Side-chain swaps in a nanobody designed against shikimate dehydrogenase

The target was shikimate dehydrogenase (NADP(+)) from Companilactobacillus.

Target sequence: MSQALYGLIGYPAMHSKSPQMHNAALSRLHIDAKYQAFEFPPTKLDEEVQKLKLMNIQGFNVTMPYKQAIISYLDEVDPLADKLQSVNTVKKVGQKWVGTSTDGPGFWHTIKNYPQKALILGTGGAARSIISSAPADVELKVYNRHSKRFDHHYQQLKELFGIELQPLSEIKNDLSEADLIVNATNAGMSDNESILSVEDLSQAKANAHVVDIIYRDTPTALINNALQAGLTAENGLNMLVGQGILSFNFWFGQPAPEDLMQKMVHQ

Starting nanobody, numbered sequentially like the target: QLQLVESGGGLVQAGGSMRLSCAASGSYASPYMGWHRQAPGKQRELVAAIGRFGTDYDDSVKGRFTISRDNTKNTVYLQMNSLKVEDTAVYYCARGFFGLRSGYDYWGQGTQVTVSS

Structure prediction before any mutation:
């Protein structure tokens, strides 16, 4: 019997942490499967999808730039993932490919202290995934920098979620009541600038938690500022693991070994 | 700890209406709730699901059933109209943690709905 094939498609994909966490989980649970990365440029998407079908792939993750484009190859898509036009997880069920998104639920899966009020910074794909999957009893406030495209983002957010996008300059109105503050933008990825200052974060509740979905070898400026303000903070590696855990559960119908997957990503 | 308790089931004549309720108690934070049913001799199937920003229905109940949610009471409802004998089943409330169609991890004990002709 051939070993079952799982994987990740993306461009780039070869330096992803997903293979190491999934292969460790498969080995721990004695599942006769492997998980490998498939990296190819967008001009090859159709050709490579046909190759995956011929290889009888049983499931795969999807990362940039294919989360939207993959939808046209799926037989079924979770309605919320379809509404967001973003799929990160595909499973073969019989002869059908079924798509969903574990990005948003993966984020919430890792939140240890469930918030009553969360502030979300950004309106891009990551922000929308987090917003769409928020528990119904969490109050959400969404902020973005006031750019020329602010009105466009405002209309999109209102249409998708019935949420009124607020200018980032107004975030101080909500900081004192926030339990969770999430940077879901790219601010701080390539520089040492922080979307919120130490002074801003000092206005937050003493037990507020800060998540920056960015991850890199050194803490982002936002994380450093949160720690200086006396808050707990984490980077995007936990969200990466959370989406991986839920994809694993979706593929195999059993709980992933969460502590092992965390260890493999943080090593 | 989370508990899901269904109520509102019973006997109803075909063409009638019934409203099921699912009350959550204990710590509760879920983006997705669903109603499933299991008819005699059949597998449990999704009937209706509700997330924060959307709903989904099985084709057999579209236009007749409505799922709704009252977050202030931690309660999910299934309004069932124009009931048919084929709707006879045990109805289960479930909590999901991703997607409208999958990922349900907590289940109620179920409530019987019997539709007589």
């Amino acid at each position: 019997m051939s070993q079952a094939l799982y994987g990740l498609i993306g461009y780039p994909a070869m330096h992803s942490k997903s293979p190491q966490m999934h292969n460790a989980a498969l080995s721990r649970l004695h599942i006769d499967a492997k998980y490998q990365a498939f990296e190819f440029p967008p001009t090859k998407l159709d050709e490579e999808v046909q190759k995956l079908k011929l290889m009888n792939i049983q499931g795969f993750n999807v990362t940039m730039p294919y989360k939207q484009a993959i939808i046209s190859y799926l037989d079924e898509v979770d309605p919320l993932a379809d509404k967001l036009q973003s799929v990160n997880t595909v499973k073969k069920v019989g002869q059908k490919w079924v798509g969903t998104s574990t990005d948003g639920p993966g984020f919430w899966h890792t939140i240890k202290n469930y918030p009553q009020k969360a502030l979300i910074l950004g309106t891009g794909g990551a922000a929308r995934s987090i917003i769409s999957s928020a528990p119904a009893d969490v109050e959400l406030k969404v902020y973005n920098r006031h750019s020329k495209r602010f009105d466009h983002h405002y209309q999109q957010l209102k249409e998708l979620f019935g949420i009124e996008l607020q200018p980032l300059s107004e975030i101080k109105n909500d900081l004192s009541e926030a339990d969770l503050i999430v940077n879901a933008t790219n601010a701080g990825m390539s520089d040492n600038e922080s979307i919120l200052s130490v002074e801003d974060l000092s206005q937050a509740k003493a037990n507020a938690h800060v998540v920056d979905i960015i991850y890199r070898d050194t803490p982002t400026a936002l994380i450093n500022n949160a720690l200086q303000a006396g808050l707990t903070a984490e980077n995007g590696l936990n969200m990466l693991v959370g989406q991986g855990i839920l994809s694993f559960n979706f593929w195999f119908g059993q709980p992933a070994p969460e502590d092992l997957m965390q260890k493999m990503v943080h090593q | 700890q989370l508990q899901l308790v269904e109520s509102g089931g019973g006997l109803v004549q075909a063409g009638g209406s019934m409203r099921l309720s699912c009350a959550a108690s204990g710590s509760y934070a879920s983006p997705y709730m669903g109603w499933h049913r299991q008819a005699p001799g059949k597998q449990r199937e999704l009937v209706a699901a509700i997330g924060r920003f959307g709903t989904d229905y099985d084709d057999s109940v579209k236009g007749r059933f409505t799922i709704s949610r009252d977050n202030t009471k931690n309660t999910v409802y299934l309004q069932m109209n124009s009931l048919k004998v084929e709707d006879t089943a045990v109805y289960y409330c479930a909590r999901g943690f991703f997607g409208l169609r999958s990922g349900y991890d907590y289940w109620g004990q179920g409530t019987q709905v019997t539709v007589s002709s």

All structures and effects on binding described here were computed, and none was checked by experiment.

Step 1 examined p.Arg52Trp and p.Phe53Tyr in the binder's CDR2, and the prediction was reduced binding. The swaps replaced a flexible cation with a bulky indole and added a hydroxyl to the neighbouring ring. Neither the starting design nor the variant could be placed reliably on the target, so contacts could not explain the decline. The starting design remained the incumbent, meaning the best design so far.

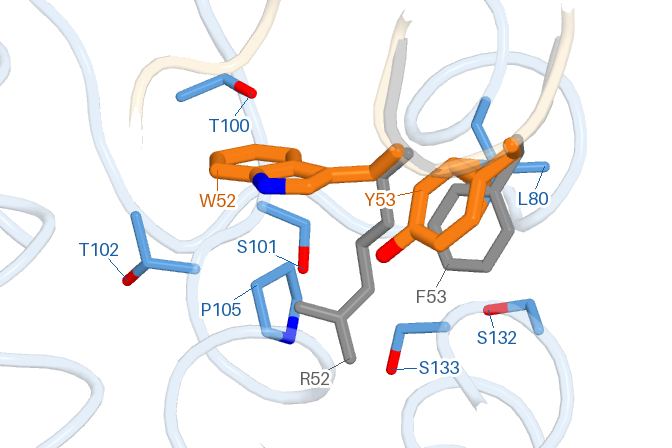
Swaps p.Arg52Trp and p.Phe53Tyr, with the old binder laid onto the new pose, old side chains in gray, new ones in orange, and target residues including Leu80, Pro105 and Ser133 in blue. Here and below, any dashes link polar atoms that lie close in one sampled model; the text follows the consensus of the predictions, so the two can differ.

In step 2, p.Ala29Ser in CDR1 gave a binder predicted to be on par with the incumbent. The serine lay against target Tyr114, whereas the alanine had no dependable position to compare it with. The small added hydroxyl brought no evident advantage, and the swap was not kept.

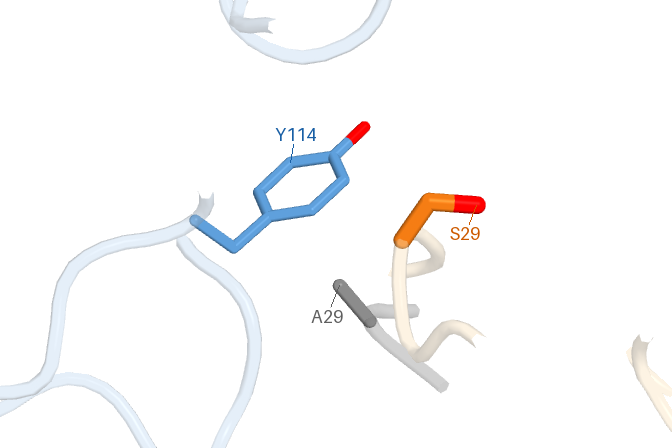
Swap p.Ala29Ser beside target Tyr114, with the old binder laid onto the new pose.

In step 3, p.Arg52Tyr with p.Phe53Leu seemed to leave predicted affinity lower. The pair removed a positive charge and moved the aromatic ring one position earlier in CDR2. The binding mode was uncertain both before and after, so the loss could not be traced to a contact, and both swaps were dropped.

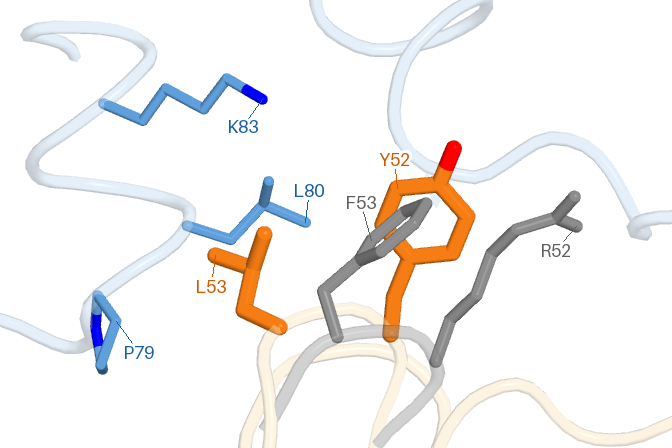
Swaps p.Arg52Tyr and p.Phe53Leu near target Pro79, Leu80 and Lys83, with the old binder laid onto the new pose.

Step 4 tested p.Phe53Glu alone, which was predicted to reduce binding. Again there was no trustworthy pose to interpret. The result suggested only that a hydrophobic ring suited this position better than a carboxylate did, and the binder kept Phe53.

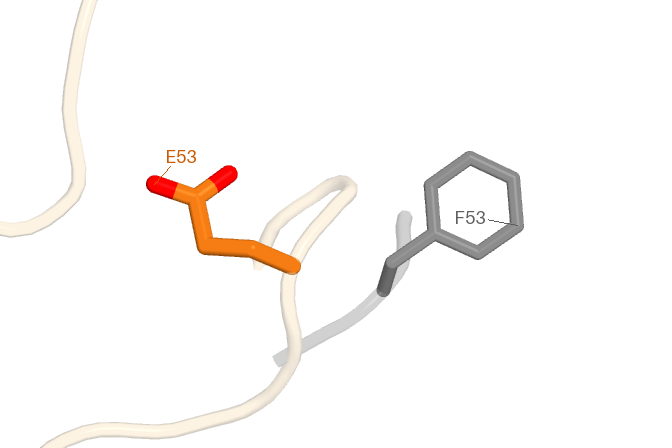
Swap p.Phe53Glu, with the old binder laid onto the new pose and no target residue near enough to draw.

With p.Arg52Ile in CDR2 and p.Phe97Val in CDR3, step 5 produced what was expected to be a poorer binder than the incumbent. Both swaps introduced branched aliphatic side chains, one in place of a charge and the other in place of a ring. The pose remained unresolved, leaving the cause unknown, and neither was retained.

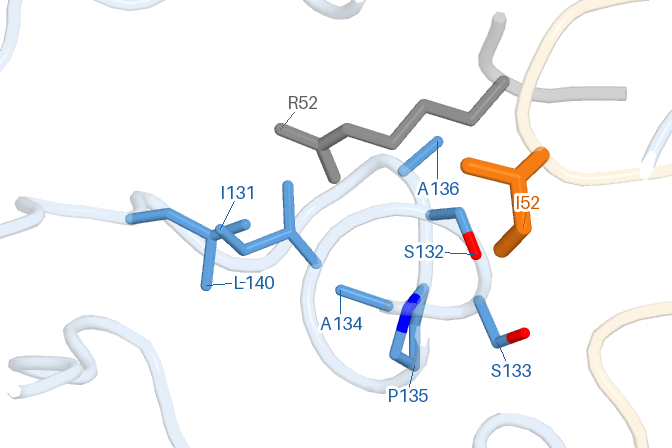
Swap p.Arg52Ile near target residues Ile131 to Ala136 and Leu140.

In step 6, p.Tyr32Phe in CDR1 appeared to leave predicted affinity far higher. Where the parent had no reliable placement, the variant took a defined one, with Phe32 packed against target Leu80, Pro105 and Ser133. The swap removed only a hydroxyl, which had plausibly been costly to bury beside the nonpolar leucine and proline. In this pose, binder Arg52 and Phe53 also engaged the target. The variant became the incumbent.

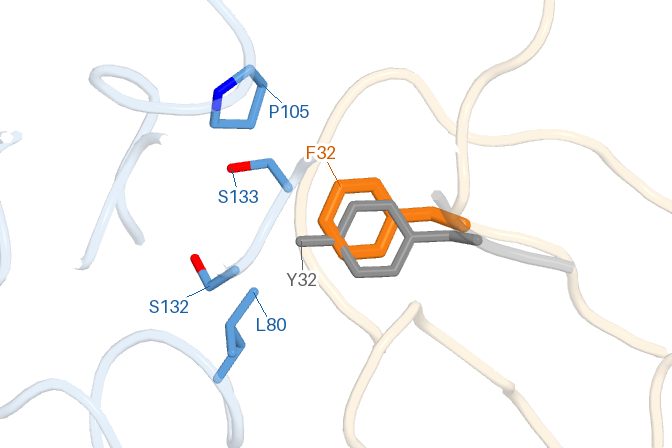
Swap p.Tyr32Phe among target Leu80, Pro105, Ser132 and Ser133.

Step 7 examined p.Phe53Leu, and the prediction was greatly reduced binding. In the incumbent, Phe53 rested against target Ile131, Ser132, Phe161 and Ile163, while its backbone formed a hydrogen bond to Lys83. With leucine, the complex could no longer be modelled with confidence. Hydrophobicity alone was apparently insufficient, and this patch may need the broad, flat face of a ring. The swap was rejected.

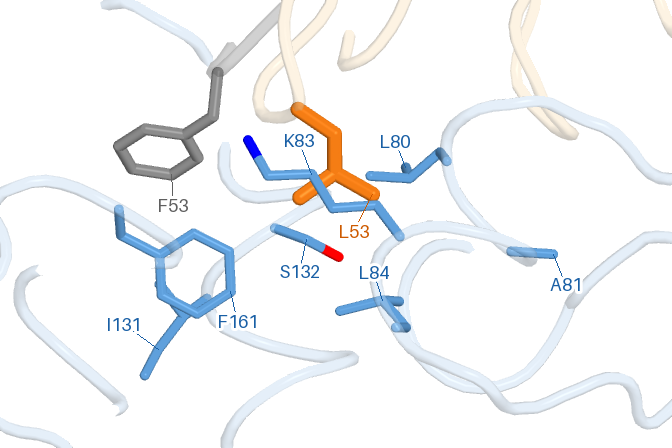
Swap p.Phe53Leu near target Lys83, Ile131, Ser132 and Phe161, with the variant laid onto the earlier design's pose.

In step 8, p.Tyr28Phe and p.Ala29Ser in CDR1 gave a binder predicted to be poorer than the incumbent. Binder Tyr28 had only grazed target Tyr114, whereas Phe28 made a backbone hydrogen bond to it, and residue 29 stayed against the same tyrosine. Elsewhere, binder Phe32 lost its contact with target Ser133. A shift of the loop might have cost more than the new bond returned, although the two swaps could not be separated. Neither was kept.

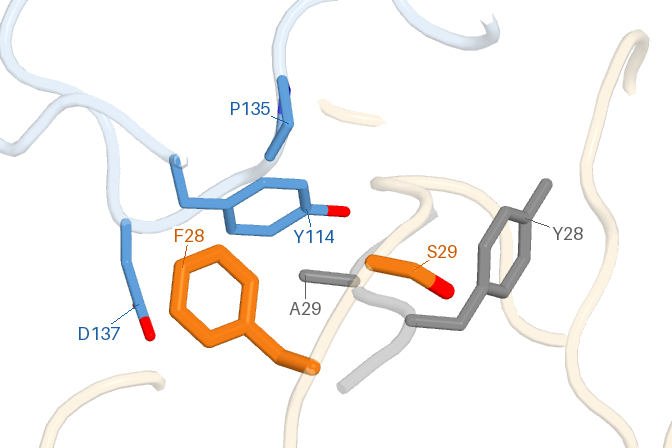
Swaps p.Tyr28Phe and p.Ala29Ser near target Tyr114, Pro135 and Asp137.

In step 9, p.Phe32Leu in CDR1 with p.Ser102Arg in CDR3 seemed to leave computed affinity far lower. Binder Ser102 had lightly touched target Asp78 and Phe250, and the longer arginine formed a salt bridge with Glu76 and leaned on Val98. Binder Leu32, however, held no consistent contact where the phenyl ring had met target Leu80, Pro105 and Ser133. Losing that packing was the likelier cause, and the salt bridge did not rescue the pair, which was discarded.

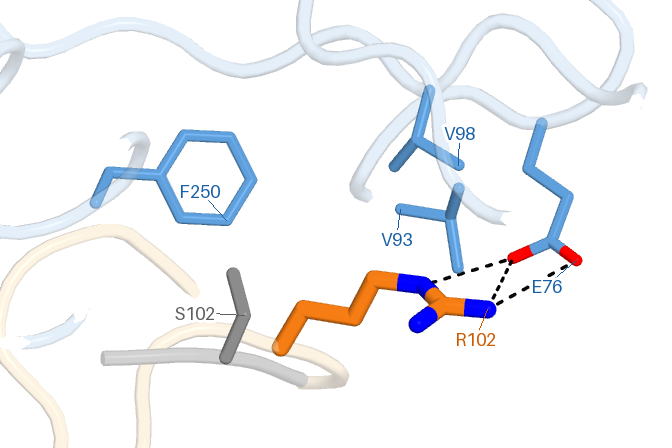
Swap p.Ser102Arg with target Glu76, Val93, Val98 and Phe250.

Step 10 tested p.Arg52Val with p.Phe53Val, a combination predicted to reduce binding sharply. Binder Arg52 had lain along target Ala134 and Leu140 and hydrogen-bonded to the backbone of Pro135 and Val138. The variant had no dependable pose. A valine side chain can neither donate such bonds nor cover the surface that Phe53 had occupied, and step 7 suggested that losing the ring could have been enough by itself. The incumbent stood.

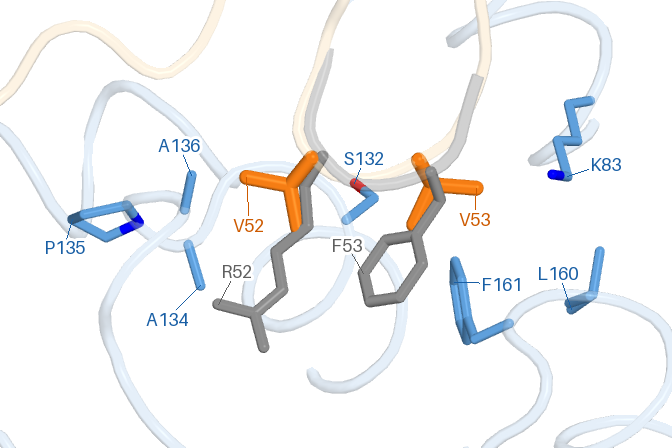
Swaps p.Arg52Val and p.Phe53Val near target Lys83, Ala134, Pro135 and Phe161, with the variant laid onto the earlier design's pose.

With p.Tyr28Met and p.Phe53Met, step 11 yielded what was expected to be a far poorer binder than the incumbent. Its position on the target became uncertain. Binder Tyr28 had little contact to lose, so suspicion fell mainly on position 53, where flexible methionine might be a poor substitute for a rigid ring against target Ile131 and Phe161. Methionine was not tested there alone, and both swaps were set aside.

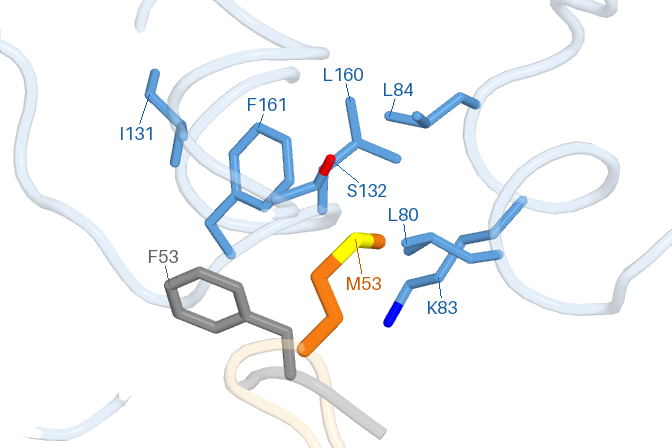
Swap p.Phe53Met among target residues including Leu80, Lys83, Ile131 and Phe161.

In step 12, p.Ser102Thr appeared to leave predicted affinity lower. In place of the serine's marginal contacts, threonine hydrogen-bonded to target Asp78 and Thr100, added a bond from its backbone to Asp78, and packed against Thr100 and Phe250. These contacts did not explain the decline, and showed that a richer set of modelled interactions need not mean a better design. The binder kept Ser102.

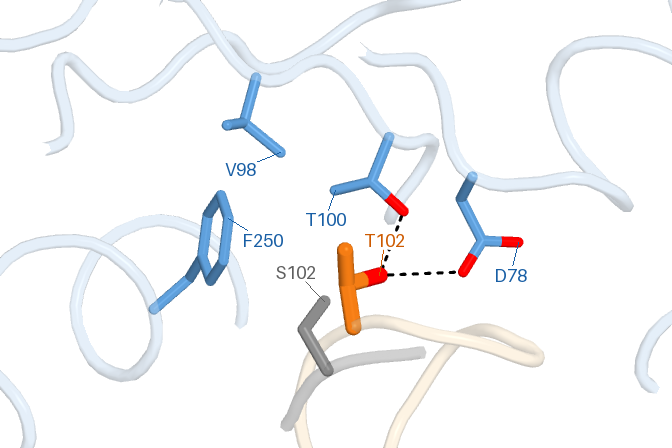
Swap p.Ser102Thr with target Asp78, Val98, Thr100 and Phe250.

Step 13 examined p.Phe32Pro in CDR1 with p.Gly99Tyr in CDR3, and the prediction was a large reduction in binding. No reliable pose survived. Proline removed the ring that had met target Leu80, Pro105 and Ser133, and would also constrain the backbone. Tyrosine added bulk where glycine had just brushed target Asp78. Either change could have disturbed the fit, and neither was carried forward.

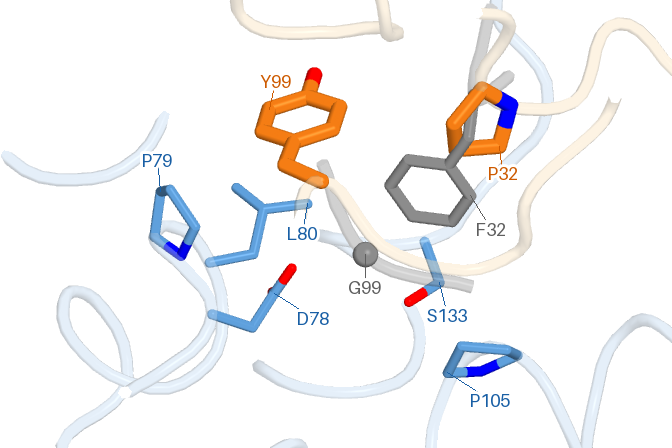
Swaps p.Phe32Pro and p.Gly99Tyr near target Asp78, Pro79, Leu80, Pro105 and Ser133.

In step 14, p.Tyr28His and p.Arg52Asn gave a binder predicted to be far poorer than the incumbent. Binder His28 settled against target Tyr114, while Ala29 lost its contact there. Binder Asn52 bonded to the backbone of target Ala134 and touched Ala136, giving up the arginine's packing and its bonds to Pro135 and Val138. Binder Ser102 gained packing against target Phe250. With contacts changing in several loops, the loss could not be assigned to either swap, and both were rejected.

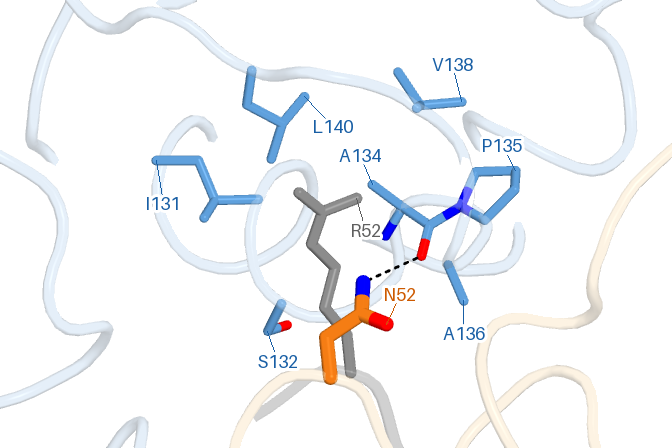
Swap p.Arg52Asn near target Ala134, Pro135, Ala136, Val138 and Leu140.

In step 15, p.Arg52Lys seemed to leave modelled affinity lower. Lysine preserved the charge, the packing against target Ala134 and Leu140, and the bond to the Val138 backbone. It also touched target Ala136 and bonded to that residue's backbone instead of Pro135's. Meanwhile, binder Pro31 lost contact with target Ala134 and Pro135, suggesting that even a conservative CDR2 swap could loosen CDR1 on the same target loop. The incumbent was unchanged.

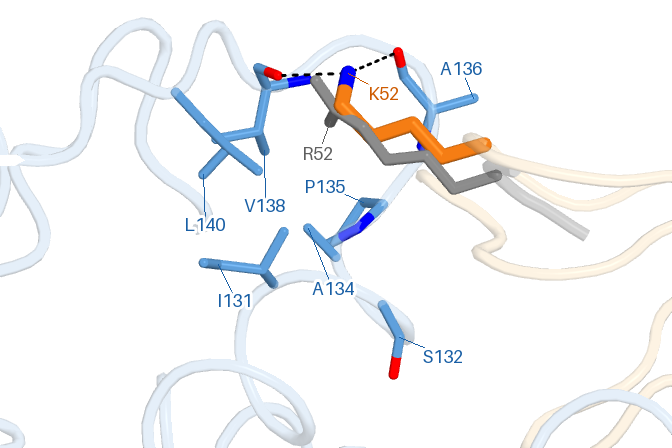
Swap p.Arg52Lys near target Ala134, Pro135, Ala136, Val138 and Leu140.

Step 16 tested p.Arg52Ser in CDR2 with p.Phe98Ile in CDR3, and the prediction was enhanced binding. Serine exchanged the arginine's contacts for a hydrogen bond to the backbone of target Ala134. Isoleucine kept the phenylalanine's contacts with target Thr100 and Phe250, left Thr102 and Pro105, and reached Leu246. In addition, binder Phe97 gained packing against target Asn249 and Phe250, and binder Ser102 against Phe250. The smaller side chains may have let CDR3 sit closer to this target helix, but neither swap was tested alone. Both entered the new incumbent.

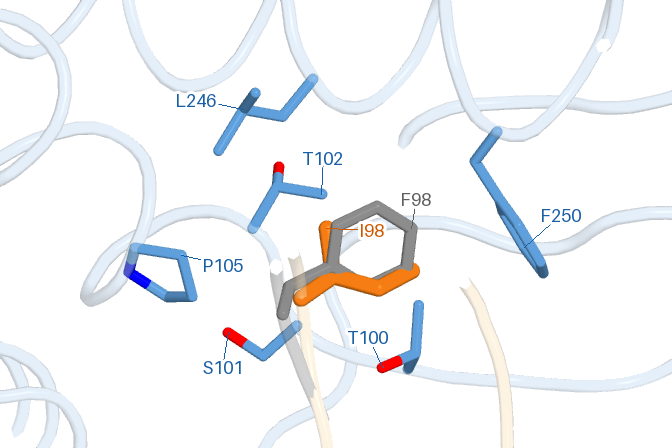
Swap p.Phe98Ile among target Thr100, Ser101, Thr102, Pro105, Leu246 and Phe250.

In step 17, p.Ala29Ser on this new background gave a binder expected to be on par with the incumbent. Alanine had packed against target Tyr114, whereas serine made only glancing contact with Trp108, Tyr114, Ser133 and Pro135. As in step 2, the hydroxyl seemed to be tolerated without benefit, and the binder kept Ala29.

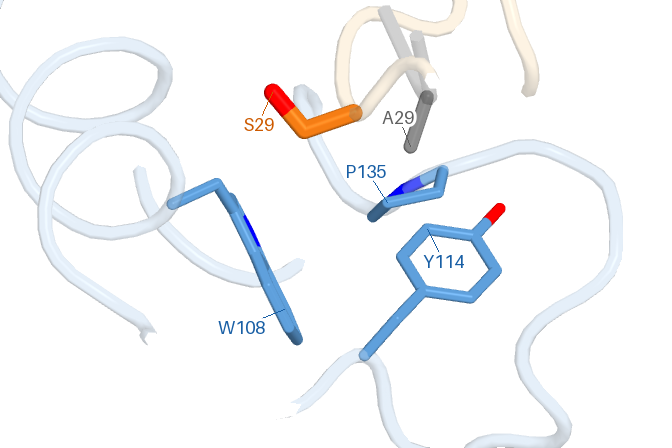
Swap p.Ala29Ser near target Trp108, Tyr114 and Pro135.

The best design overall came from step 16 and carried p.Tyr32Phe, p.Arg52Ser and p.Phe98Ile. It was predicted to bind far better than the starting nanobody, and its interface was modelled with confidence.

Final sequence: QLQLVESGGGLVQAGGSMRLSCAASGSYASPFMGWHRQAPGKQRELVAAIGSFGTDYDDSVKGRFTISRDNTKNTVYLQMNSLKVEDTAVYYCARGFIGLRSGYDYWGQGTQVTVSS

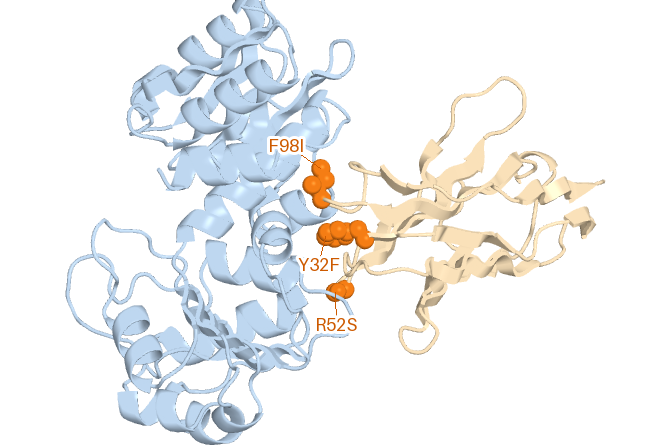
The whole final complex, with the target in pale blue, the binder in pale orange and the side chains that differ from the start as orange spheres.

Taken together, the predictions favored a largely hydrophobic interface built around phenylalanines at binder positions 32 and 53. Phe32 lay against target Leu80 and Ser133, and was strongly preferred to tyrosine. Phe53 covered target Ile131, Ser132, Leu140, Phe161 and Ile163, and every variant that replaced it fared worse, including the single swaps to leucine and glutamate. In CDR3, the favored design placed aromatic Phe97 and aliphatic Ile98 against the target helix bearing Leu246 and Phe250, with a small serine at position 102. The backbones of binder Leu100 and Arg101 bonded to target Asp78.

Around this core, the predictions favored compact binder residues, with Ala29 on target Tyr114, Pro31 along Ser133 to Pro135, and Ser52 at the Ala134 backbone. Position 52 did not require a positive charge, although serine was supported only in combination with Ile98. The models argued against giving up either key phenyl ring, against lysine at position 52 and against threonine at position 102. They also gave no support to adding hydrogen bonds or salt bridges at the expense of existing packing.